The target was cytochrome b5 from Bdelloidea.

Target sequence: MFILEAAPNDIKLMTMAEVQQLAKQPDKCVIVINNRVYDVTKFTDEHPGGEEVLKEQNGRDASNTFEDVGHSSDAREQMKAYEIAQLRTYIY

Starting nanobody, numbered sequentially along the chain: QVQLQESGGGLVQPGGSLRLSCAASGSIFSIYTMGWYRQAPGKQRELVAAISSDGRTDYADSVKGRFTISRDNAKNTVYLQMNSLKPEDTAVYYCTADRPFLLPKYWGQGTQVTVSS

Computed backbone of the complex, before any changes:
Amino acid sequence: MFILEAAPNDIKLMTMAEVQQLAKQPDKCVIVINNRVYDVTKFTDEHPGGEEVLKEQNGRDASNTFEDVGHSSDAREQMKAYEIAQLRTYIY
Amino acid sequence: QVQLQESGGGLVQPGGSLRLSCAASGSIFSIYTMGWYRQAPGKQRELVAAISSDGRTDYADSVKGRFTISRDNAKNTVYLQMNSLKPEDTAVYYCTADRPFLLPKYWGQGTQVTVSS
């Protein structure tokens, strides 16, 4: 199998280990929701209040906690701007 | 933290109109998706209308063409103009403020709208 370098062809993939490594960088906040990886570092700077909840999930899969809130469709749409990758699935 | 206070509810005849207001305080209003939900006795809360931070709107099918949501970011206020009211619009109406990710969703205390002869 020949693996090309990352191309600007839509979707970057990350493993959970790579997410956890990124989350260790100073002042980074990176969370996983429904197999999508979000860098919410800038979001917490722009949205005062509630940052503690996001920081507690840094480097983690927060899908269940997210669904428990019951966000509107519009709130879910806004998240797309912070997506940096999808979790890597098993490659065949 | 955001505090929400609704006003403008009351008793109105079928075919009449009401305008609900919701004043928000605390946080930056302009970053929130604002919404109106309603709950009739014995029923689940349902979305009536929502307006995004950049002004996009969404409506329940049952109110399209009759209700209009709008916002005034300078006054930190969201409005629901309700025209052609029907008895089935009778409910407690709640204002909401929502943001993405894990952040909490805020609810007002509600205002009663009663549509009756």

Every complex described here was a computer model, and every binding outcome a prediction drawn from such models, not a measurement.

Round 1 made three edits to the starting design, the first reference: S to Q at position 52, D to S at position 98 and L to R at position 102. The calculation disfavored them, and the variant had no reliable placement. In the nanobody's CDR3, D98 had hydrogen-bonded to target H71 and S72, while L102 had rested against target L54, Q57, A62, T65 and F66. Shortening the aspartate or putting a charge on that largely nonpolar patch could each have been costly. S52, in CDR2, had only grazed target D74.

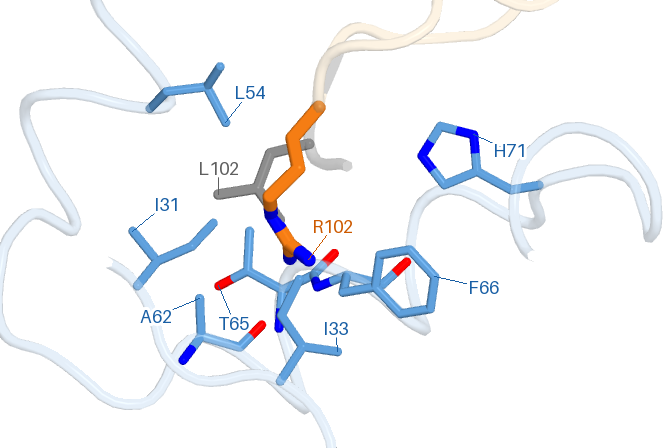
L to R at position 102, laid onto the earlier pose near target L54, T65 and F66, with the old side chain gray, the new one orange and target residues blue. Here and below, any dashes link polar atoms that lie close in one sampled model; the discussion ignores those that don't recur across predictions.

Round 2 changed P to R at position 100 and L to Y at position 103. The predicted effect was negative, with no dependable binding mode. Binder P100 had lain against target F43 and Q78, and L103 against F43 and G50. Both replacements were larger and more polar, and losing proline may also have loosened CDR3.

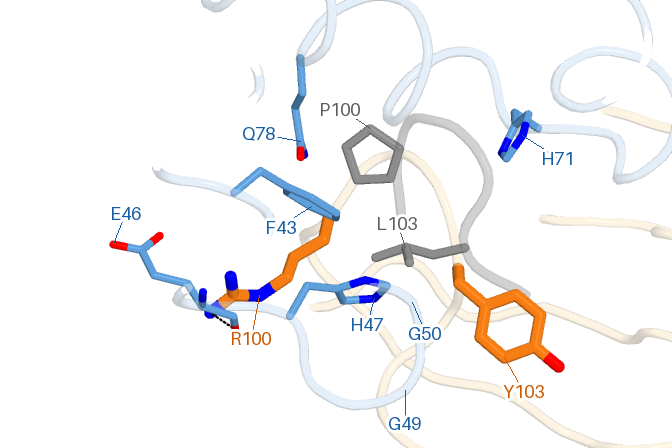
P to R at position 100 and L to Y at position 103, with target F43, G50 and Q78.

In round 3, T to K at position 33 was predicted to impair binding. This CDR1 threonine had hydrogen-bonded to target D74 and Q78. Lysine might seem a natural partner for aspartate, but the model could not settle on a complex, suggesting that the site suited a short hydroxyl side chain better than a long charged one.

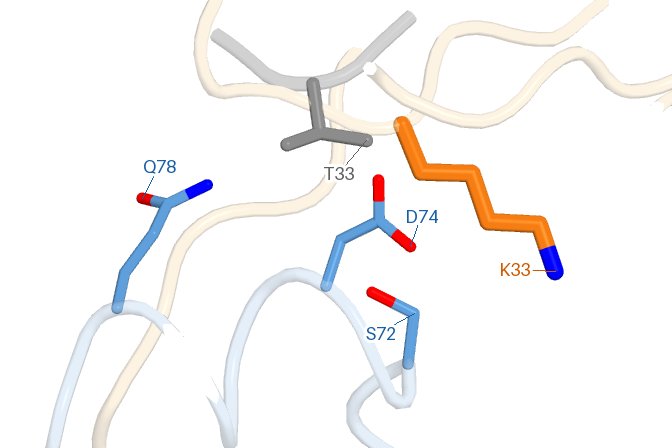
T to K at position 33, with target S72, D74 and Q78.

Round 4 paired F to I at position 101 with L to R at position 102. The pair was predicted to be harmful and left the binding mode uncertain. Binder F101 had nestled among target Y38, V40, F43, M79 and Y82, a hydrophobic pocket that isoleucine would probably fill less well. The arginine, present in an unfavorable variant once before, was an equally plausible cause.

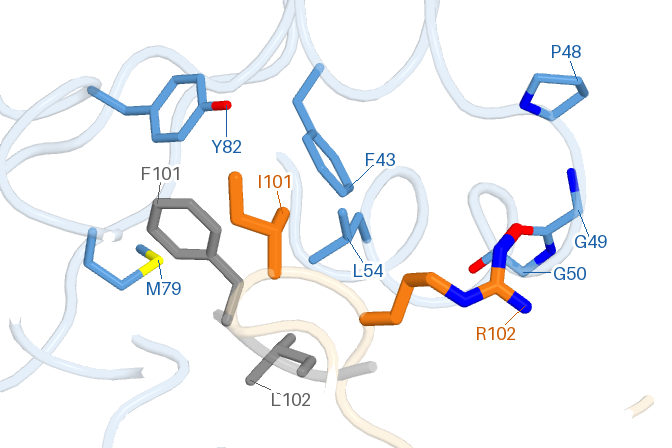
F to I at position 101 and L to R at position 102, with target F43, L54, M79 and Y82.

Round 5 introduced I to E at position 31 and F to K at position 101. The calculation disfavored this variant and could not place it with confidence. Binder I31, in CDR1, had leaned on target H47. Both edits exchanged a nonpolar contact for a charge, which is expensive to bury without a partner, especially in a pocket like the one around position 101.

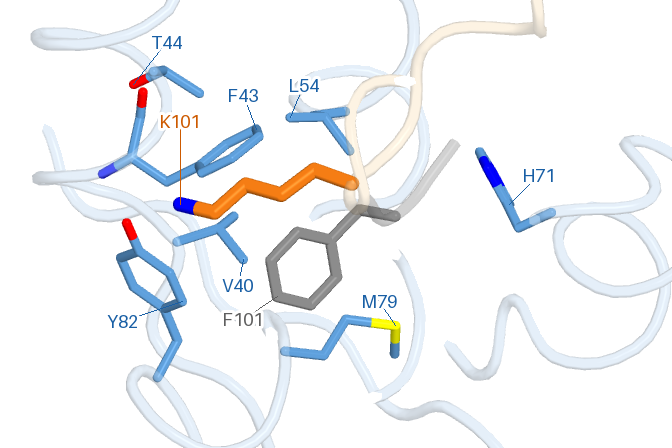
F to K at position 101, laid onto the earlier pose among target V40, F43, M79 and Y82.

Round 6 combined R to S at position 99 with F to I at position 101. Binding was predicted to suffer, and no convincing complex emerged. Binder R99 had lain along target H47 and hydrogen-bonded to the backbone of P48. Serine lacked that reach, although the missing ring at position 101 could also explain the result.

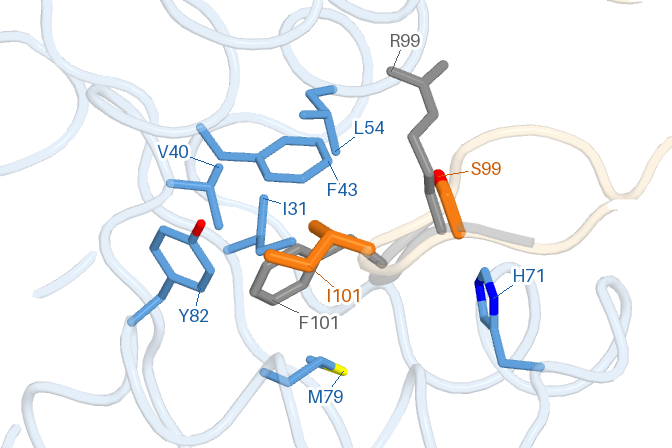
R to S at position 99 and F to I at position 101, with target V40, F43, H71 and M79.

In round 7, S to I at position 53 and L to F at position 103 were together predicted to improve binding. Binder F103 kept the leucine's contacts with target F43 and G50 and extended to V53 and L54, while R99 gained a hydrogen bond to the backbone of target H47. In CDR2, I53 merely brushed target H47 and Q78. The ring's wider hydrophobic coverage was the likelier explanation, though it was not tested alone. This variant became the reference.

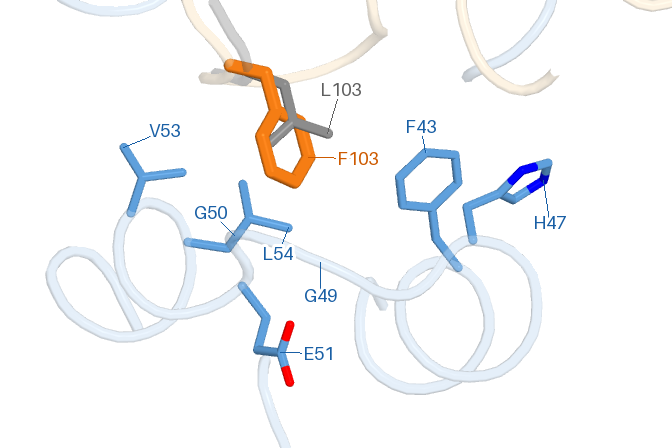
L to F at position 103, with target F43, G50, V53 and L54.

Round 8 changed I to S at position 53, F to L at position 101 and P to T at position 104. The predicted effect was strongly negative, and the placement became unreliable. Binder I53 and P104 had been marginal to the interface, the proline just reaching target V69. That put most suspicion on the smaller residue in the aromatic pocket, though a change in loop shape remained possible.

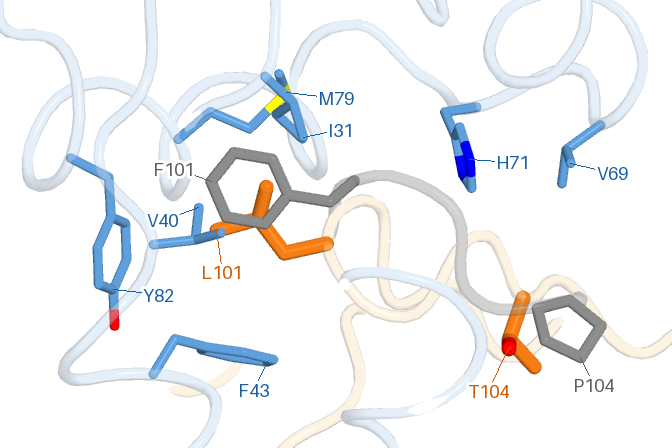
F to L at position 101 and P to T at position 104, with target F43, V69, M79 and Y82.

Round 9 tried P to V at position 100 with F to L at position 101. The calculation heavily disfavored them and found no trustworthy arrangement. In the reference, binder P100 touched target F43, Q78 and M79, next to the pocket holding F101. Both replacements were nonpolar, so shape and backbone rigidity appeared to matter beyond hydrophobicity alone.

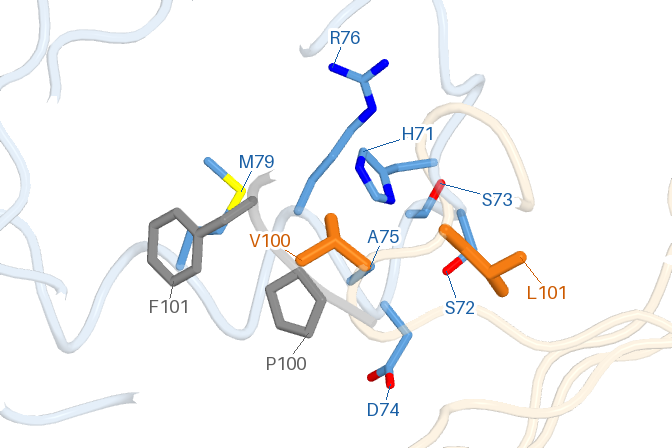
P to V at position 100 and F to L at position 101, laid onto the earlier pose near target H71, A75 and M79.

The sole edit of round 10, K to R at position 105, was predicted to be helpful. Like the lysine, this CDR3 arginine hydrogen-bonded to the backbone of target G70, and it added contact with S72. Its flat guanidinium group probably offered the target loop more surface while preserving the charge. The edit was carried forward.

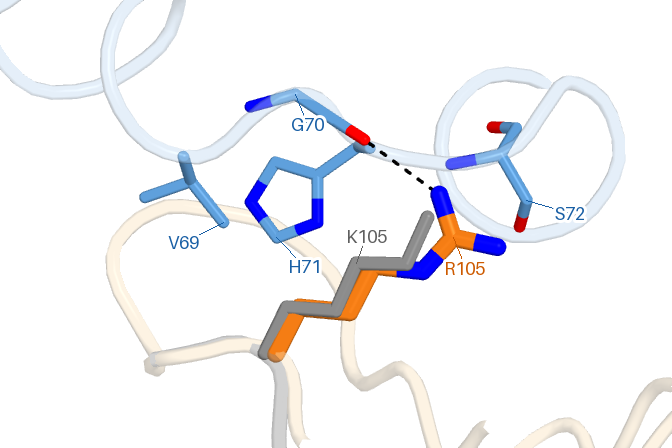
K to R at position 105, with target V69, G70 and S72.

Round 11 brought I to S at position 28, I to S at position 53 and P to E at position 104. The calculation favored the combination, which became the reference. In CDR1, where I28 had made no lasting contact, S28 touched and hydrogen-bonded to target H47. The restored S53 hydrogen-bonded to target D74 and Q78, whereas E104, like the proline, only skimmed V69.

Binder I31 also gained contacts with target F43, H47 and Q78, while R99 lost its hydrogen bonds to H47 and H71, and T33 lost some contact with D74. Small hydroxyl side chains seemed to suit these polar target residues, but no single edit could be credited.

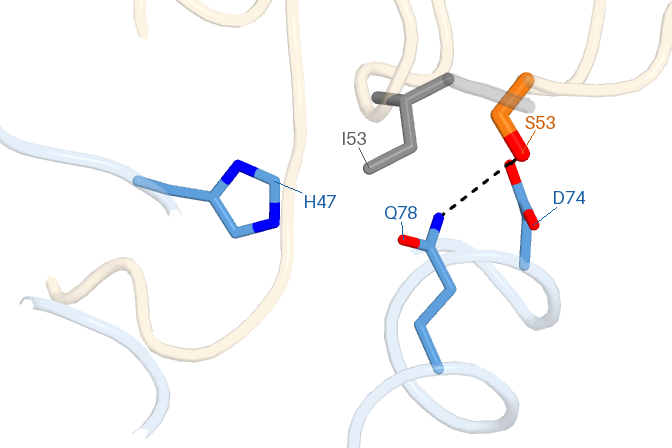
I to S at position 53, with target H47, D74 and Q78.

In round 12, S to E at position 52 and F to L at position 101 were predicted to impair binding severely, leaving no credible pose. Binder S52 now sat against target D74, where a glutamate would face a like charge. The pocket around F101 now included target I33, and leucine may again have underfilled it.

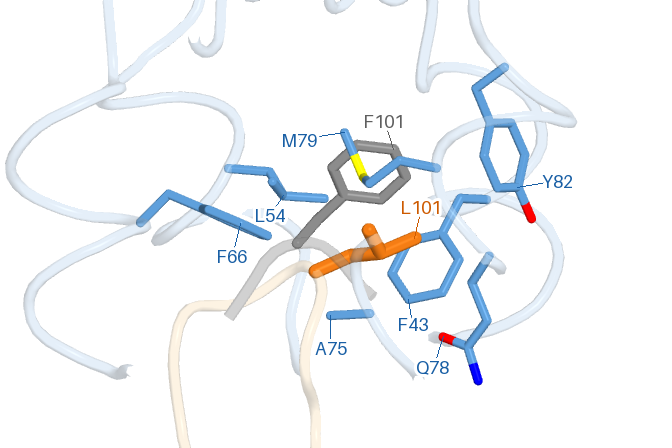
F to L at position 101, with target F43, M79 and Y82.

Round 13 changed R to G at position 105, with a strongly negative predicted effect. The arginine had lain against target V69 and bonded to the backbone of G70, but glycine kept only a faint touch on V69. Binder I31, T33 and S53 also lost hydrogen bonds to target Q78, S72 and D74, respectively, suggesting that the arginine helped steady the wider interface.

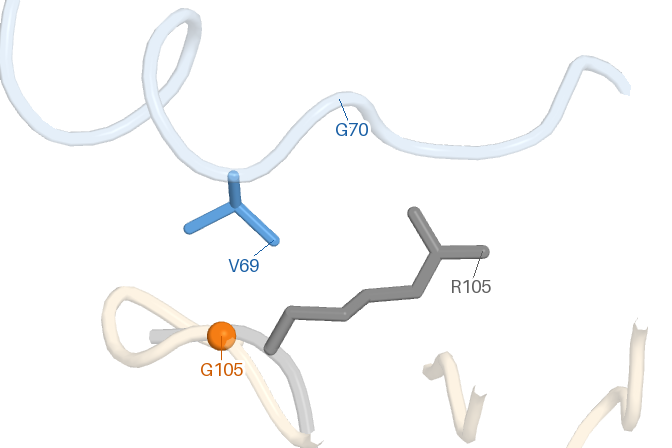
R to G at position 105, with target V69 and G70.

In round 14, F to Y at position 103 was predicted to be very harmful. By this stage the modeled CDR3 sat differently, with F103 covering the patch first held by L102: target L54, Q57, A62, T65 and F66, along with I31 and V53. Tyrosine lost target I31 and A62, binder S28 left target H47, and binder I31 left target F43. New contacts from binder R99 to target H71 and binder F101 to target L54 did not compensate. The added hydroxyl was presumably hard to accommodate on this mostly nonpolar surface.

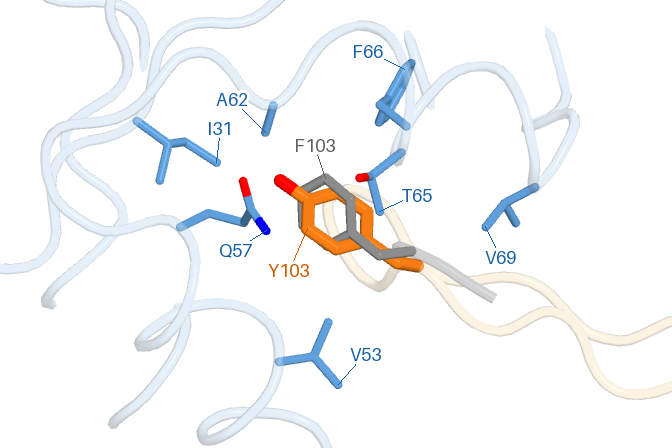
F to Y at position 103, with target I31, V53, A62 and F66.

Round 15 made the edits S to G at position 27, S to P at position 52 and F to L at position 103. They were disfavored by the calculation. In CDR1, glycine gave up the serine's hydrogen bond to the backbone of target P48, and in CDR3 leucine fell short of target I31. P52 still touched target D74, but binder R56 lost its salt bridge to that aspartate and binder D54 brought a like charge close to it. Any of these changes could have outweighed the contacts gained by binder R99 and F101.

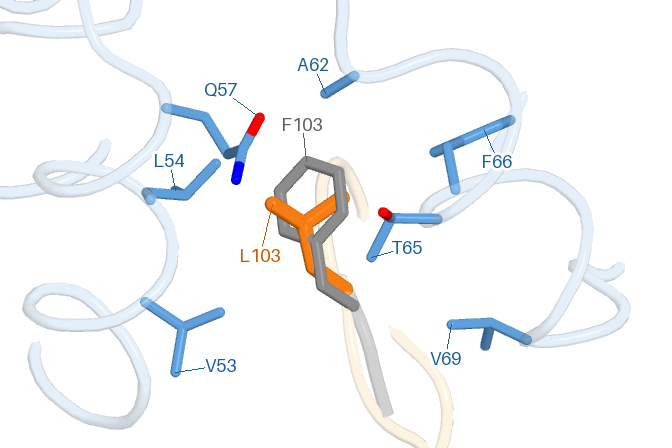
F to L at position 103, with target V53, L54, A62 and F66.

Round 16 tested R to S at position 105, which was predicted to impair binding greatly. Serine made no hydrogen bond to target G70 and scarcely reached V69. Because it fared as glycine had, the loss probably reflected the missing long, basic side chain more than any flexibility peculiar to glycine.

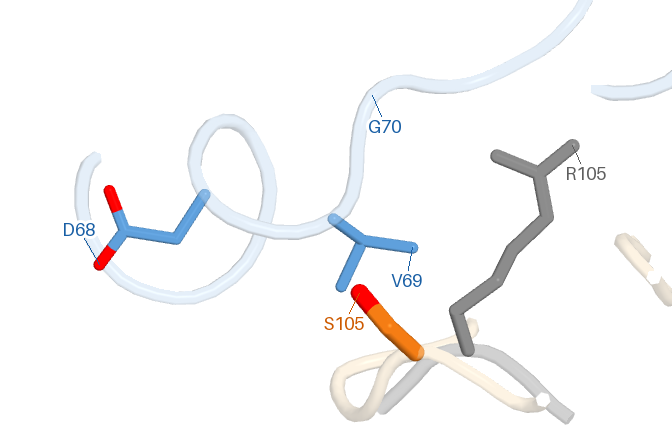
R to S at position 105, with target D68, V69 and G70.

Round 17 combined S to T at position 52, R to Y at position 99 and L to A at position 102. The predicted effect was negative. Binder T52 kept the contact with target D74, and A102 kept the backbone hydrogen bond to target H71 that was by now leucine's only notable contact. Y99, however, gave up the arginine's contact with target F43 for glancing ones with H71 and A75. Binder S28 and P100 also drew back from target H47 and A75, respectively. The contacts pointed toward position 99 without isolating it.

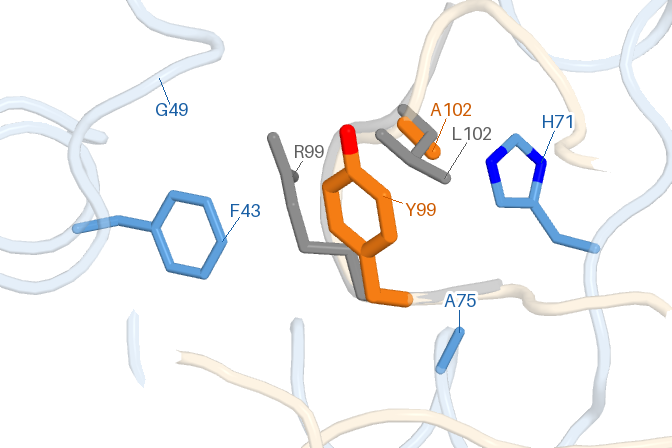
R to Y at position 99 and L to A at position 102, with target F43, H71 and A75.

Round 18 changed R to Y at position 99, F to Y at position 103 and R to V at position 105. The calculation strongly disfavored the variant and gave it no reliable placement. The edits removed the arginines that had met target F43, V69 and G70, and put a hydroxyl back on the nonpolar patch. The outcome was consistent with the earlier results at all three positions.

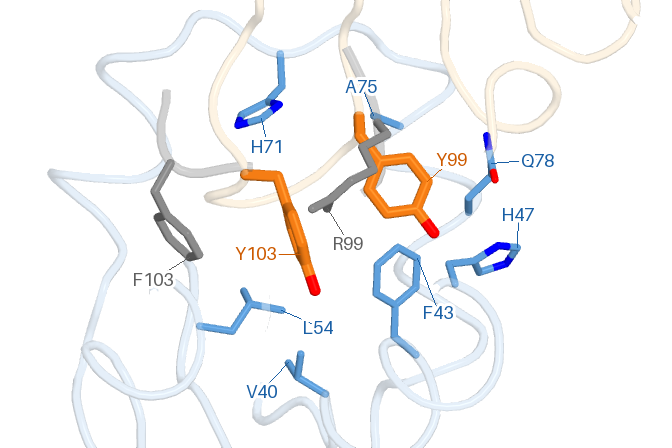
R to Y at position 99 and F to Y at position 103, laid onto the earlier pose near target F43, L54 and H71.

The best design overall was the reference from round 11: QVQLQESGGGLVQPGGSLRLSCAASGSSFSIYTMGWYRQAPGKQRELVAAISSDGRTDYADSVKGRFTISRDNAKNTVYLQMNSLKPEDTAVYYCTADRPFLFERYWGQGTQVTVSS

It differed from the start by I to S at position 28, L to F at position 103, P to E at position 104 and K to R at position 105. The calculation favored it over the start by a wide margin, although its modeled interface was only moderately certain.

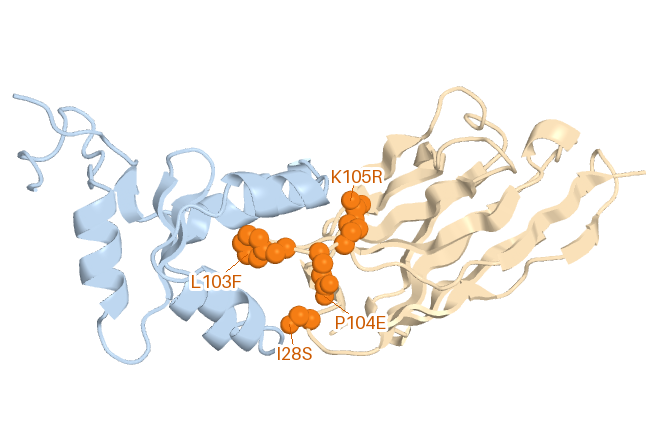
The whole final complex, with the target pale blue, the binder pale orange and the side chains that differ from the start as orange spheres.

The predictions favored a binder with two phenylalanines at the core of CDR3: F101 in the pocket of target I33, Y38, V40, F43, M79 and Y82, and F103 on the patch around target V53, L54, A62 and F66. Every variant lacking F101 was disfavored, though each carried other edits too. Binder I31, R99 and P100 added contacts around target F43.

At the rim, the predictions favored arginine at position 105, long enough to reach target V69 and the backbone of G70. The preferred design also placed short polar side chains against polar target groups: S27 at the backbone of P48, S28 at H47, D98 at H71 and S72, and T33, S52 and S53 around D74, with binder R56 supplying a salt bridge. The clearest things to avoid, each disfavored on its own, were lysine at position 33, tyrosine at position 103 and a very small residue at position 105. Combined edits also argued against charges on the hydrophobic surfaces and acidic side chains beside target D74.